# Side-chain replacements in a minibinder against a DUF4174 protein

The target was a DUF4174 domain-containing protein from Hyphomicrobiaceae.

Target sequence: MNINHIAWSGALLCLTAAAAPLDASATPLKSVQWKNRPLLVFAPSPEHPLLARQRAEIGRVMSGMIERDMIVVEIVGKSLRTVVGRSPSGGAVAFRRHYGVGLDAFRIILVGKDGGRKLVSSKVVSSRKLFGLIDSMPMRRDEIRRKQ

Starting binder sequence: DEDEELILEAFNKMDPKNPIKAKKIIKKIKEGKATKEDLKEILSLSYWGMIFVEDLKYNKKAKYFTDEELEILEKLFYKLFKIAYELLQEKKEQ

Here is the predicted structure of the unmutated complex.
């Protein structure tokens, strides 16, 4: 006869009584929600070749990005810099944690004004693809109609 | 001043036409007379300036500037970009 009731000691782990981890607000883009469409550019290092290529895509269409209320946030290594637009409230660690992007990854994420992820890519995203996607969104189409 | 001379020298290394364009627009910004098109142009030029400085820092085939000057230039291009961006947002609201 095996005695397995000893495993009950684990129930004392109402370590649930341990203070719950502080729930961090995981909204690093809250300050720009409903105002901007963030383009997040994650890279492992400043000299990463895909980062250089993505920067060139952005540079070719700067006026069009401003027109679409886009901002560009670069998360390179452990550093964060807003290279287009107003800085969000979160730092590099918060962005990598929230979006699940490791230190070694190149990643492009387009975030809508509603805070939703509209595009996630491990490759350079062309300005044509970015604008095509944004311009197809109902909120963007409403914006265009209001300006006409 | 020394900061303006440095950023114009960097603009020159990027393209010989850039210092003329940048100096004209910077003057207009100081006078409160920059147009929306002026601001779009300097926004673009300063963005490419930030990329130029990053390239020199990390892909060092040309030694146009000292490491100290590159740190100053990075801040100057970013400041110019932010000024142009904020002024464009103000004109967008009008």
């Amino acid at each position: 006869m095996n005695i397995n009731h000893i495993a009950w000691s684990g129930a004392l782990l109402c370590l649930t009584a341990a203070a719950a981890p502080l729930d961090a607000s995981a909204t690093p883009l809250k300050s720009v929600q409903w105002k901007n469409r963030p383009l997040l550019v994650f890279a492992p290092s400043p000299e990463h070749p895909l980062l250089a290529r993505q920067r060139a895509e952005i540079g070719r269409v700067m006026s069009g990005m401003i027109e679409r209320d886009m901002i560009v946030v670069e998360i390179v290594g452990k550093s964060l810099r807003t290279v287009v637009g107003r800085s969000p409230s979160g730092g590099a660690v918060a962005f990598r944690r929230h979006y699940g992007v490791g230190l070694d990854a190149f990643r492009i994420i387009l975030v809508g004004k509603d805070g939703g992820r509209k595009l996630v890519s491990s490759k350079v995203v062309s300005s044509r693809k970015l604008f095509g996607l944004i311009d197809s969104m109902p909120m963007r189409r409403d914006e265009i109609r209001r300006k006409q | 001043d020394e900061d303006e001379e440095l950023i114009l020298e960097a603009f020159n290394k990027m393209d010989p036409k850039n210092p003329i364009k940048a100096k004209k627009i910077i003057k207009k910004i100081k006078e409160g007379k920059a147009t929306k098109e002026d601001l779009k142009e300097i926004l673009s030029l300063s963005y490419w300036g930030m990329i130029f400085v990053e390239d020199l820092k990390y892909n060092k085939k040309a030694k146009y500037f000292t490491d100290e000057e590159l740190e100053i230039l990075e801040k100057l291009f970013y400041k110019l970009f932010k000024i142009a961006y904020e002024l464009l947002q103000e004109k967008k609201e009008q």

All structures and outcomes here were predicted by computation, and none was measured experimentally.

## K40E/L43K

In binder helix 3, K40 grazed target S63, and L43 packed against target M62 and I66. The candidate carrying K40E/L43K was predicted to bind far more loosely than the starting design, which remained the baseline. No reliable pose emerged. A charge against two hydrophobic side chains was a plausible cause, although the reversal at position 40 could also have contributed.

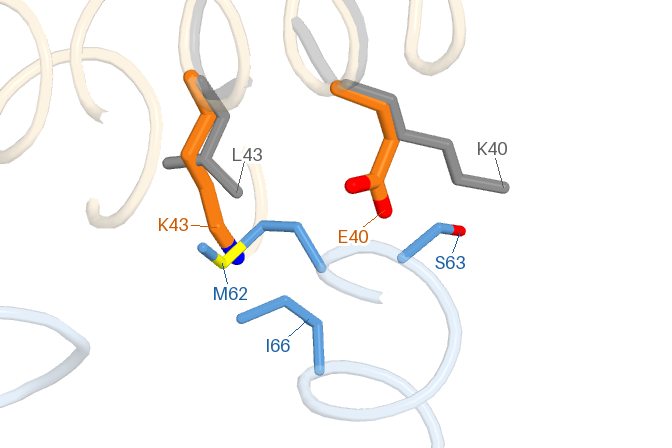
K40E/L43K laid onto the earlier pose near target M62, S63 and I66, with old side chains gray, new ones orange and target residues blue. These views use one predicted model apiece and draw its polar contacts as dashes; the text follows the consensus of the predictions, so the two can differ.

## E54D/K79E

Binder E54, in helix 3, formed salt bridges with target R55 and R81, while K79, in helix 4, had no stable contact. E54D/K79E seemed favorable to predicted binding and became the baseline. D54 kept both bridges despite lying near the like-charged target E74, and binder Y85 gained packing against target R86. The shorter acid may have fitted the arginines better, but its effect could not be separated from that of E79, which made no lasting contact.

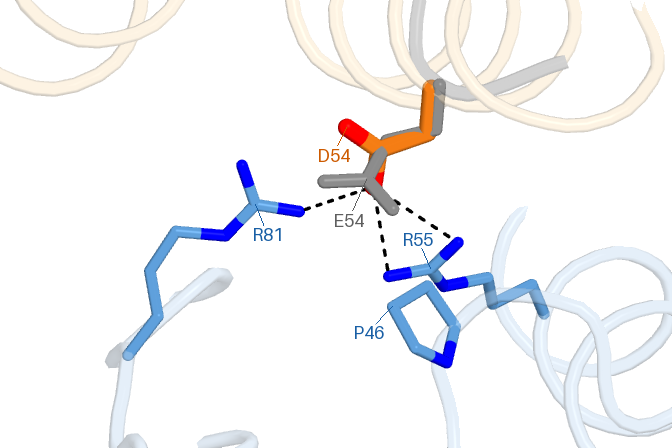
E54D with target P46, R55 and R81.

## E74N/K92V

Two helix 4 residues formed salt bridges: binder E74 with target R81, and binder K92 with target D69. E74N/K92V appeared to diminish modelled affinity and was dropped. N74 only brushed target R81, and V92 had no persistent partner. Losing one or both charge pairs probably accounted for the decline.

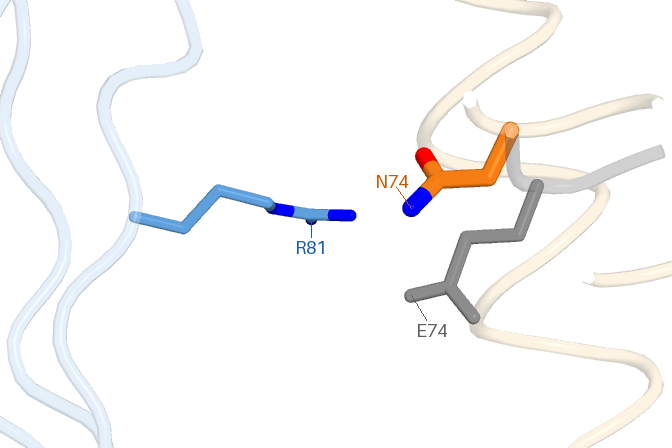
E74N with target R81.

## W48N

Binder W48, in helix 3, lay against A56 and G59 of a target helix. W48N gave a looser predicted binder than the baseline and was not kept. N48 scarcely reached target G59, the pose shifted, and binder Y47 lost its hydrogen bond to the target R55 backbone. Alanine and glycine leave a helix surface exposed, and the broad indole probably covered it better than a small amide.

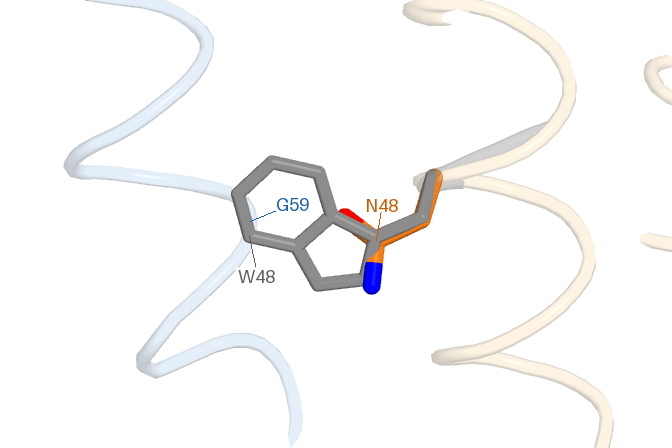
W48N near target G59, with the old binder laid onto the new pose.

## W48A

The same tryptophan over target A56 and G59 was replaced with alanine. In the model, W48A was strongly unfavorable to binding, so W48 stayed. A48 held no contact, the pose moved, and binder Y47 again lost its hydrogen bond. Binder K40 gained packing on target S63, while Y85 left target R86. A methyl group apparently supported this arrangement even less than asparagine had.

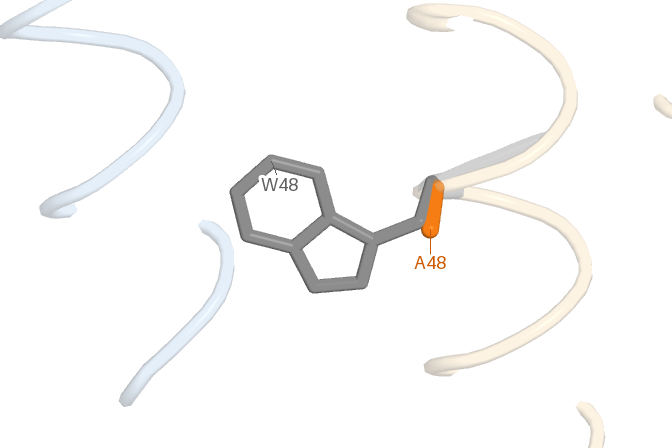
W48A, with the old binder laid onto the new pose and no target residue close enough to draw.

## I51V

Binder I51, in helix 3, packed against target R55. I51V seemed to enhance computed affinity and joined the baseline. Valine kept that contact, and binder D54 now packed against R55 too. Binder L76 and I83 picked up target W8 and I6, respectively, while Y85 lost target R86. Removing one carbon may have let the helix settle more comfortably around the arginine.

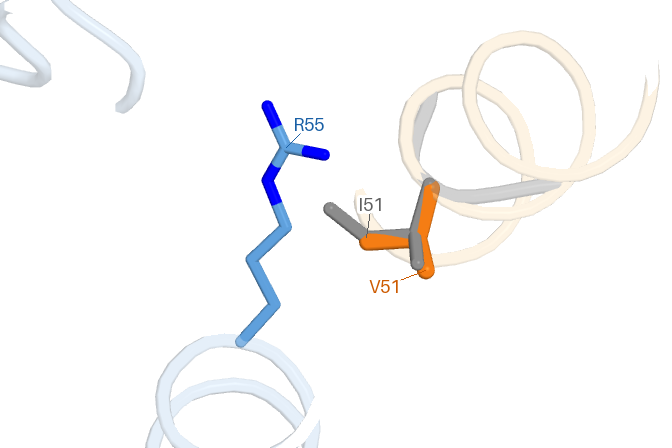
I51V beside target R55, with the old binder laid onto the new pose.

## V51M/D54Q

Binder V51 and D54 both rested on target R55, and D54 paired with the charges of target R55 and R81. With V51M/D54Q, the candidate was expected to bind much more loosely, and it was discarded. M51 still packed against R55, but Q54 only skimmed it, and binder Y58 lost target E47. The missing salt bridges were the likeliest cause, though the longer methionine may also have interfered.

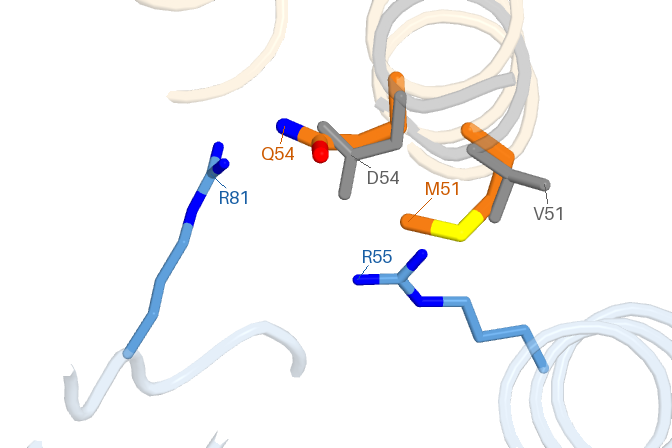
V51M/D54Q with target R55 and R81.

## W48N with V51 present

In this baseline, binder W48 covered target A56 and G59 and hydrogen-bonded to the G59 backbone. W48N appeared unfavorable to predicted binding here too and was set aside. Asparagine kept both interactions with G59 but lost A56, and the bond from binder Y47 to target R55 disappeared again. Hydrogen bonding alone seemed unable to substitute for the large ring.

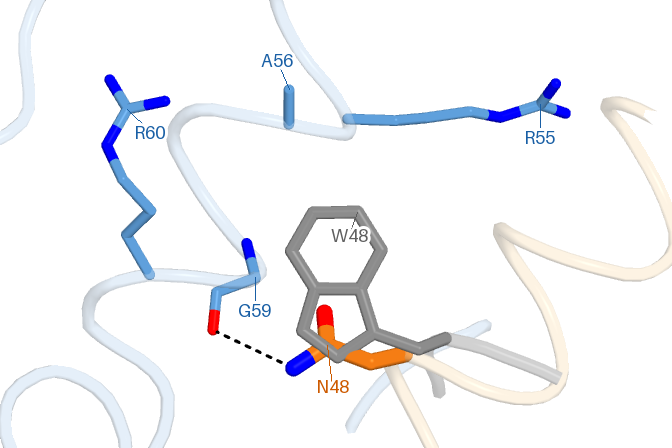
W48N with target R55, A56, G59 and R60.

## L43I

Binder L43 packed against target I66 at this stage. L43I seemed to lower modelled affinity, so leucine remained. I43 touched both target M62 and I66, but binder F81 lost M62, and the contacts with target I6 and W8 vanished. Branching next to the backbone may have disturbed neighboring packing, suggesting that shape mattered as well as hydrophobicity.

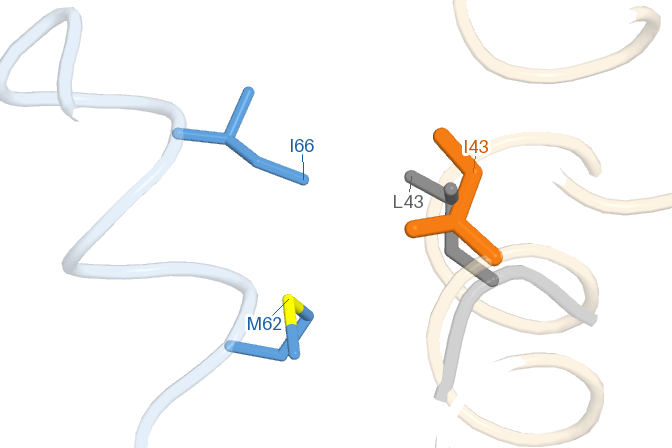
L43I with target M62 and I66.

## E4R/K30E

Binder E4, in helix 1, had no regular partner, and K30, in helix 2, lightly touched target I3, N4 and I6. The E4R/K30E candidate was predicted to bind about as tightly as the baseline and was not adopted. Neither new residue held a contact. Binder E86 gained a salt bridge with target R86, while L76 lost target W8. Both replaced positions were probably too peripheral to matter much.

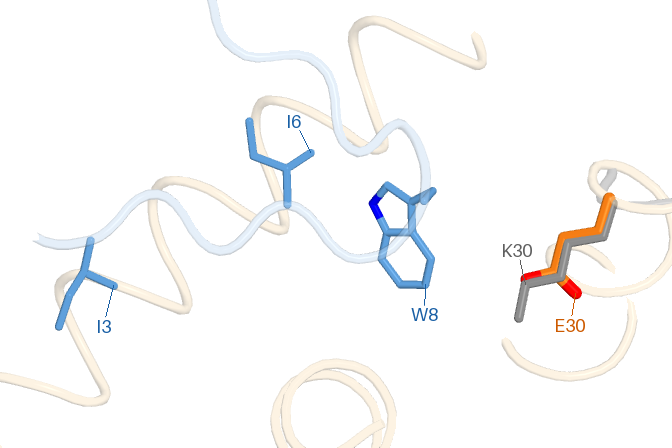
K30E near target I3, I6 and W8.

## Y58S/Y78D

Binder Y58, in helix 3, packed against target loop residues P46 and E47, while Y78, in helix 4, grazed target T82 and S87. Y58S/Y78D seemed inconsequential for computed binding, and the baseline stood. S58 and D78 made only faint contacts. Binder Y85 and E86 engaged target R86, while L76 lost target W8. Either the two rings contributed little or the gains offset their removal.

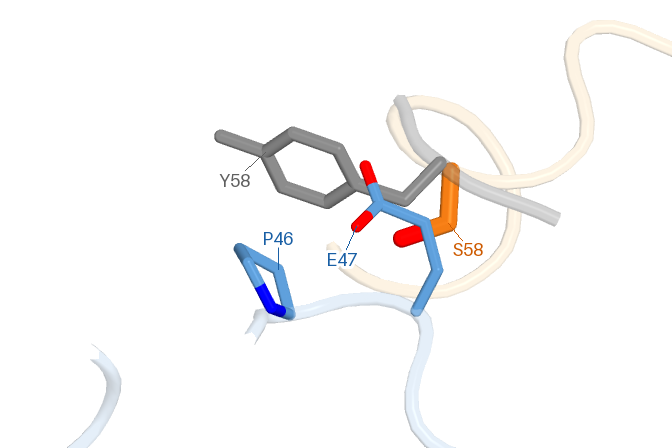
Y58S with target P46 and E47.

## Y47F

Binder Y47, in helix 3, packed against target I58, G59, M62 and V83 and hydrogen-bonded to the target R55 backbone. Y47F appeared to diminish predicted affinity sharply and was rejected. F47 retained the packing and also touched R55, but the hydrogen bond was gone, as was the packing of binder D54 on R55. Since only a hydroxyl had been removed, that bond probably anchored the ring and its neighbors.

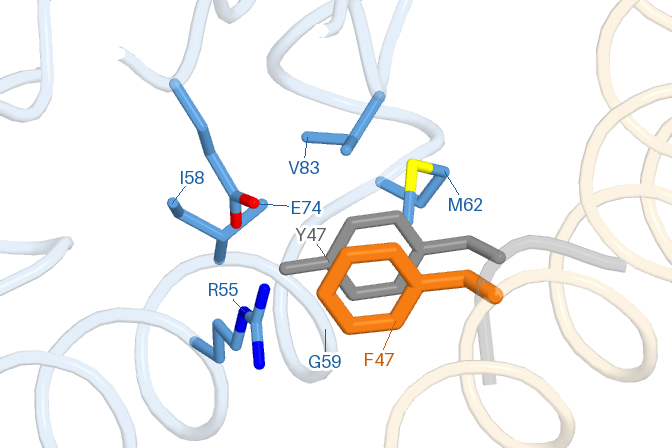
Y47F with target R55, I58, G59, M62, E74 and V83.

## Q89L

Binder Q89, in helix 4, made glancing contact with target I66. Q89L produced a looser binder in the model and was not retained. L89 brushed target R86 instead, forming no substantial hydrophobic contact. These small differences did not explain the decline.

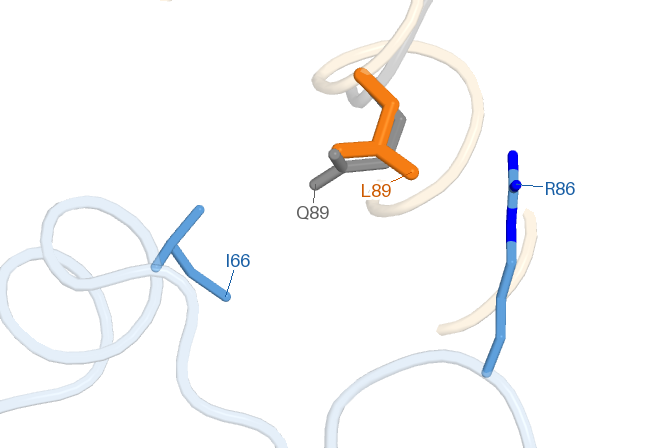
Q89L with target I66 and R86.

## M50F/V51A

In binder helix 3, M50 grazed target V83 and V51 packed against target R55. M50F/V51A seemed highly unfavorable to predicted binding and was abandoned. The complex had no trustworthy pose. A rigid ring at position 50 may have crowded the interface, or alanine may have been too small to support R55.

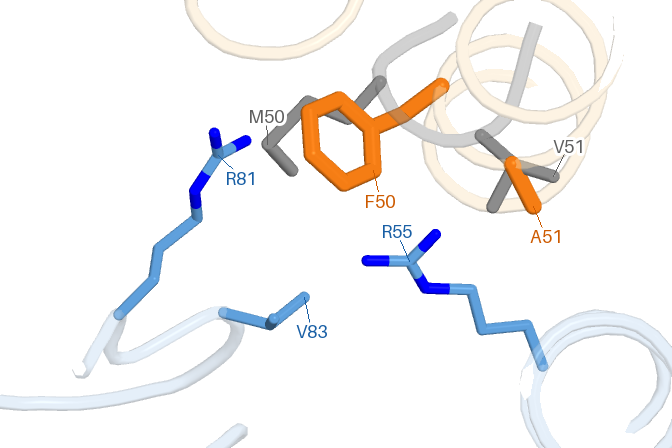
M50F/V51A with target R55, R81 and V83.

## Y78K/E79D

Binder Y78 lightly touched target T82 and S87, and E79 had no stable partner. Y78K/E79D appeared to enhance modelled affinity and became the baseline. K78 merely brushed T82, D79 remained unengaged, and binder Y85 regained packing against target R86. That packing had also appeared with Y58S/Y78D without a net benefit, so the contacts left the improvement largely unexplained.

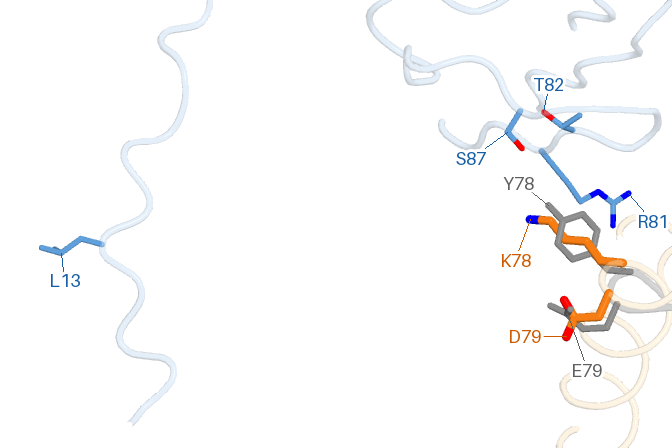
Y78K/E79D near target L13, R81, T82 and S87.

## L43M/L88Y

Binder L43 now only skimmed target M62 and I66, and L88, in helix 4, only skimmed I66. The L43M/L88Y candidate was predicted to bind more tightly than the baseline and replaced it. Both new side chains packed against I66. Binder K40 also gained packing and a hydrogen bond with target S63, plus a salt bridge with target E67. Flexible methionine and larger tyrosine may have enclosed I66 more fully, though neither was tried alone.

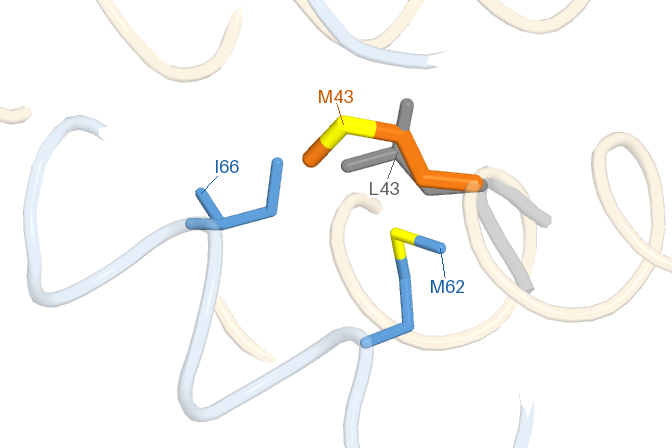
L43M with target M62 and I66.

## The resulting design

The best design carried L43M/I51V/E54D/Y78K/K79D/L88Y. It had a confidently modelled interface and was predicted to bind far better than the starting design.

Final binder sequence: DEDEELILEAFNKMDPKNPIKAKKIIKKIKEGKATKEDLKEIMSLSYWGMVFVDDLKYNKKAKYFTDEELEILEKLFKDLFKIAYELYQEKKEQ

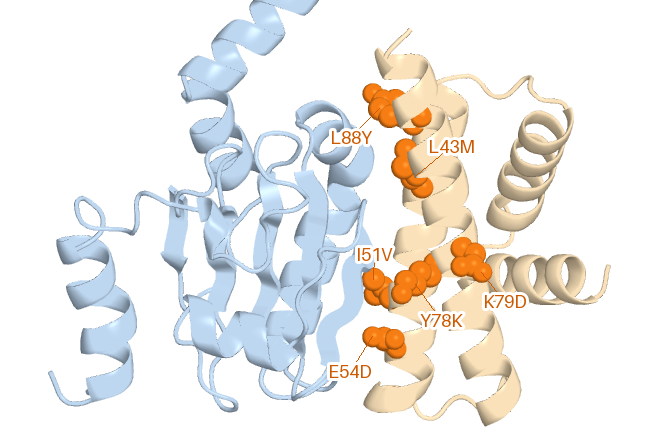
The final complex, with the target pale blue, the binder pale orange and side chains that differ from the start as orange spheres.

## What the predictions favored for this target

The clearest preferences lay in binder helix 3. Position 47 called for tyrosine, whose ring packed among target I58, G59, M62 and V83 while its hydroxyl apparently held the R55 backbone. Position 48 favored the broad tryptophan over target A56 and G59. Beside target R55, valine did best at binder position 51.

The best design also matched the target's charges: binder D54 paired with target R55 and R81, binder E74 with target R81, binder K92 with target D69, and binder K40 with target E67. Hydrophobic target M62 and I66 were covered by binder M43, F81, Y85 and Y88. Support for these choices came from paired replacements or modelled contacts, so individual contributions remained uncertain.

The predictions argued against removing the Y47 hydroxyl, shrinking W48, or placing isoleucine at binder position 43 or leucine at 89. Combined replacements also cautioned against neutralizing the salt bridges, putting a charge against target M62 and I66, or pairing a bulky binder residue 50 with a very small residue 51. Binder positions 4, 30, 58, 78 and 79 appeared more tolerant.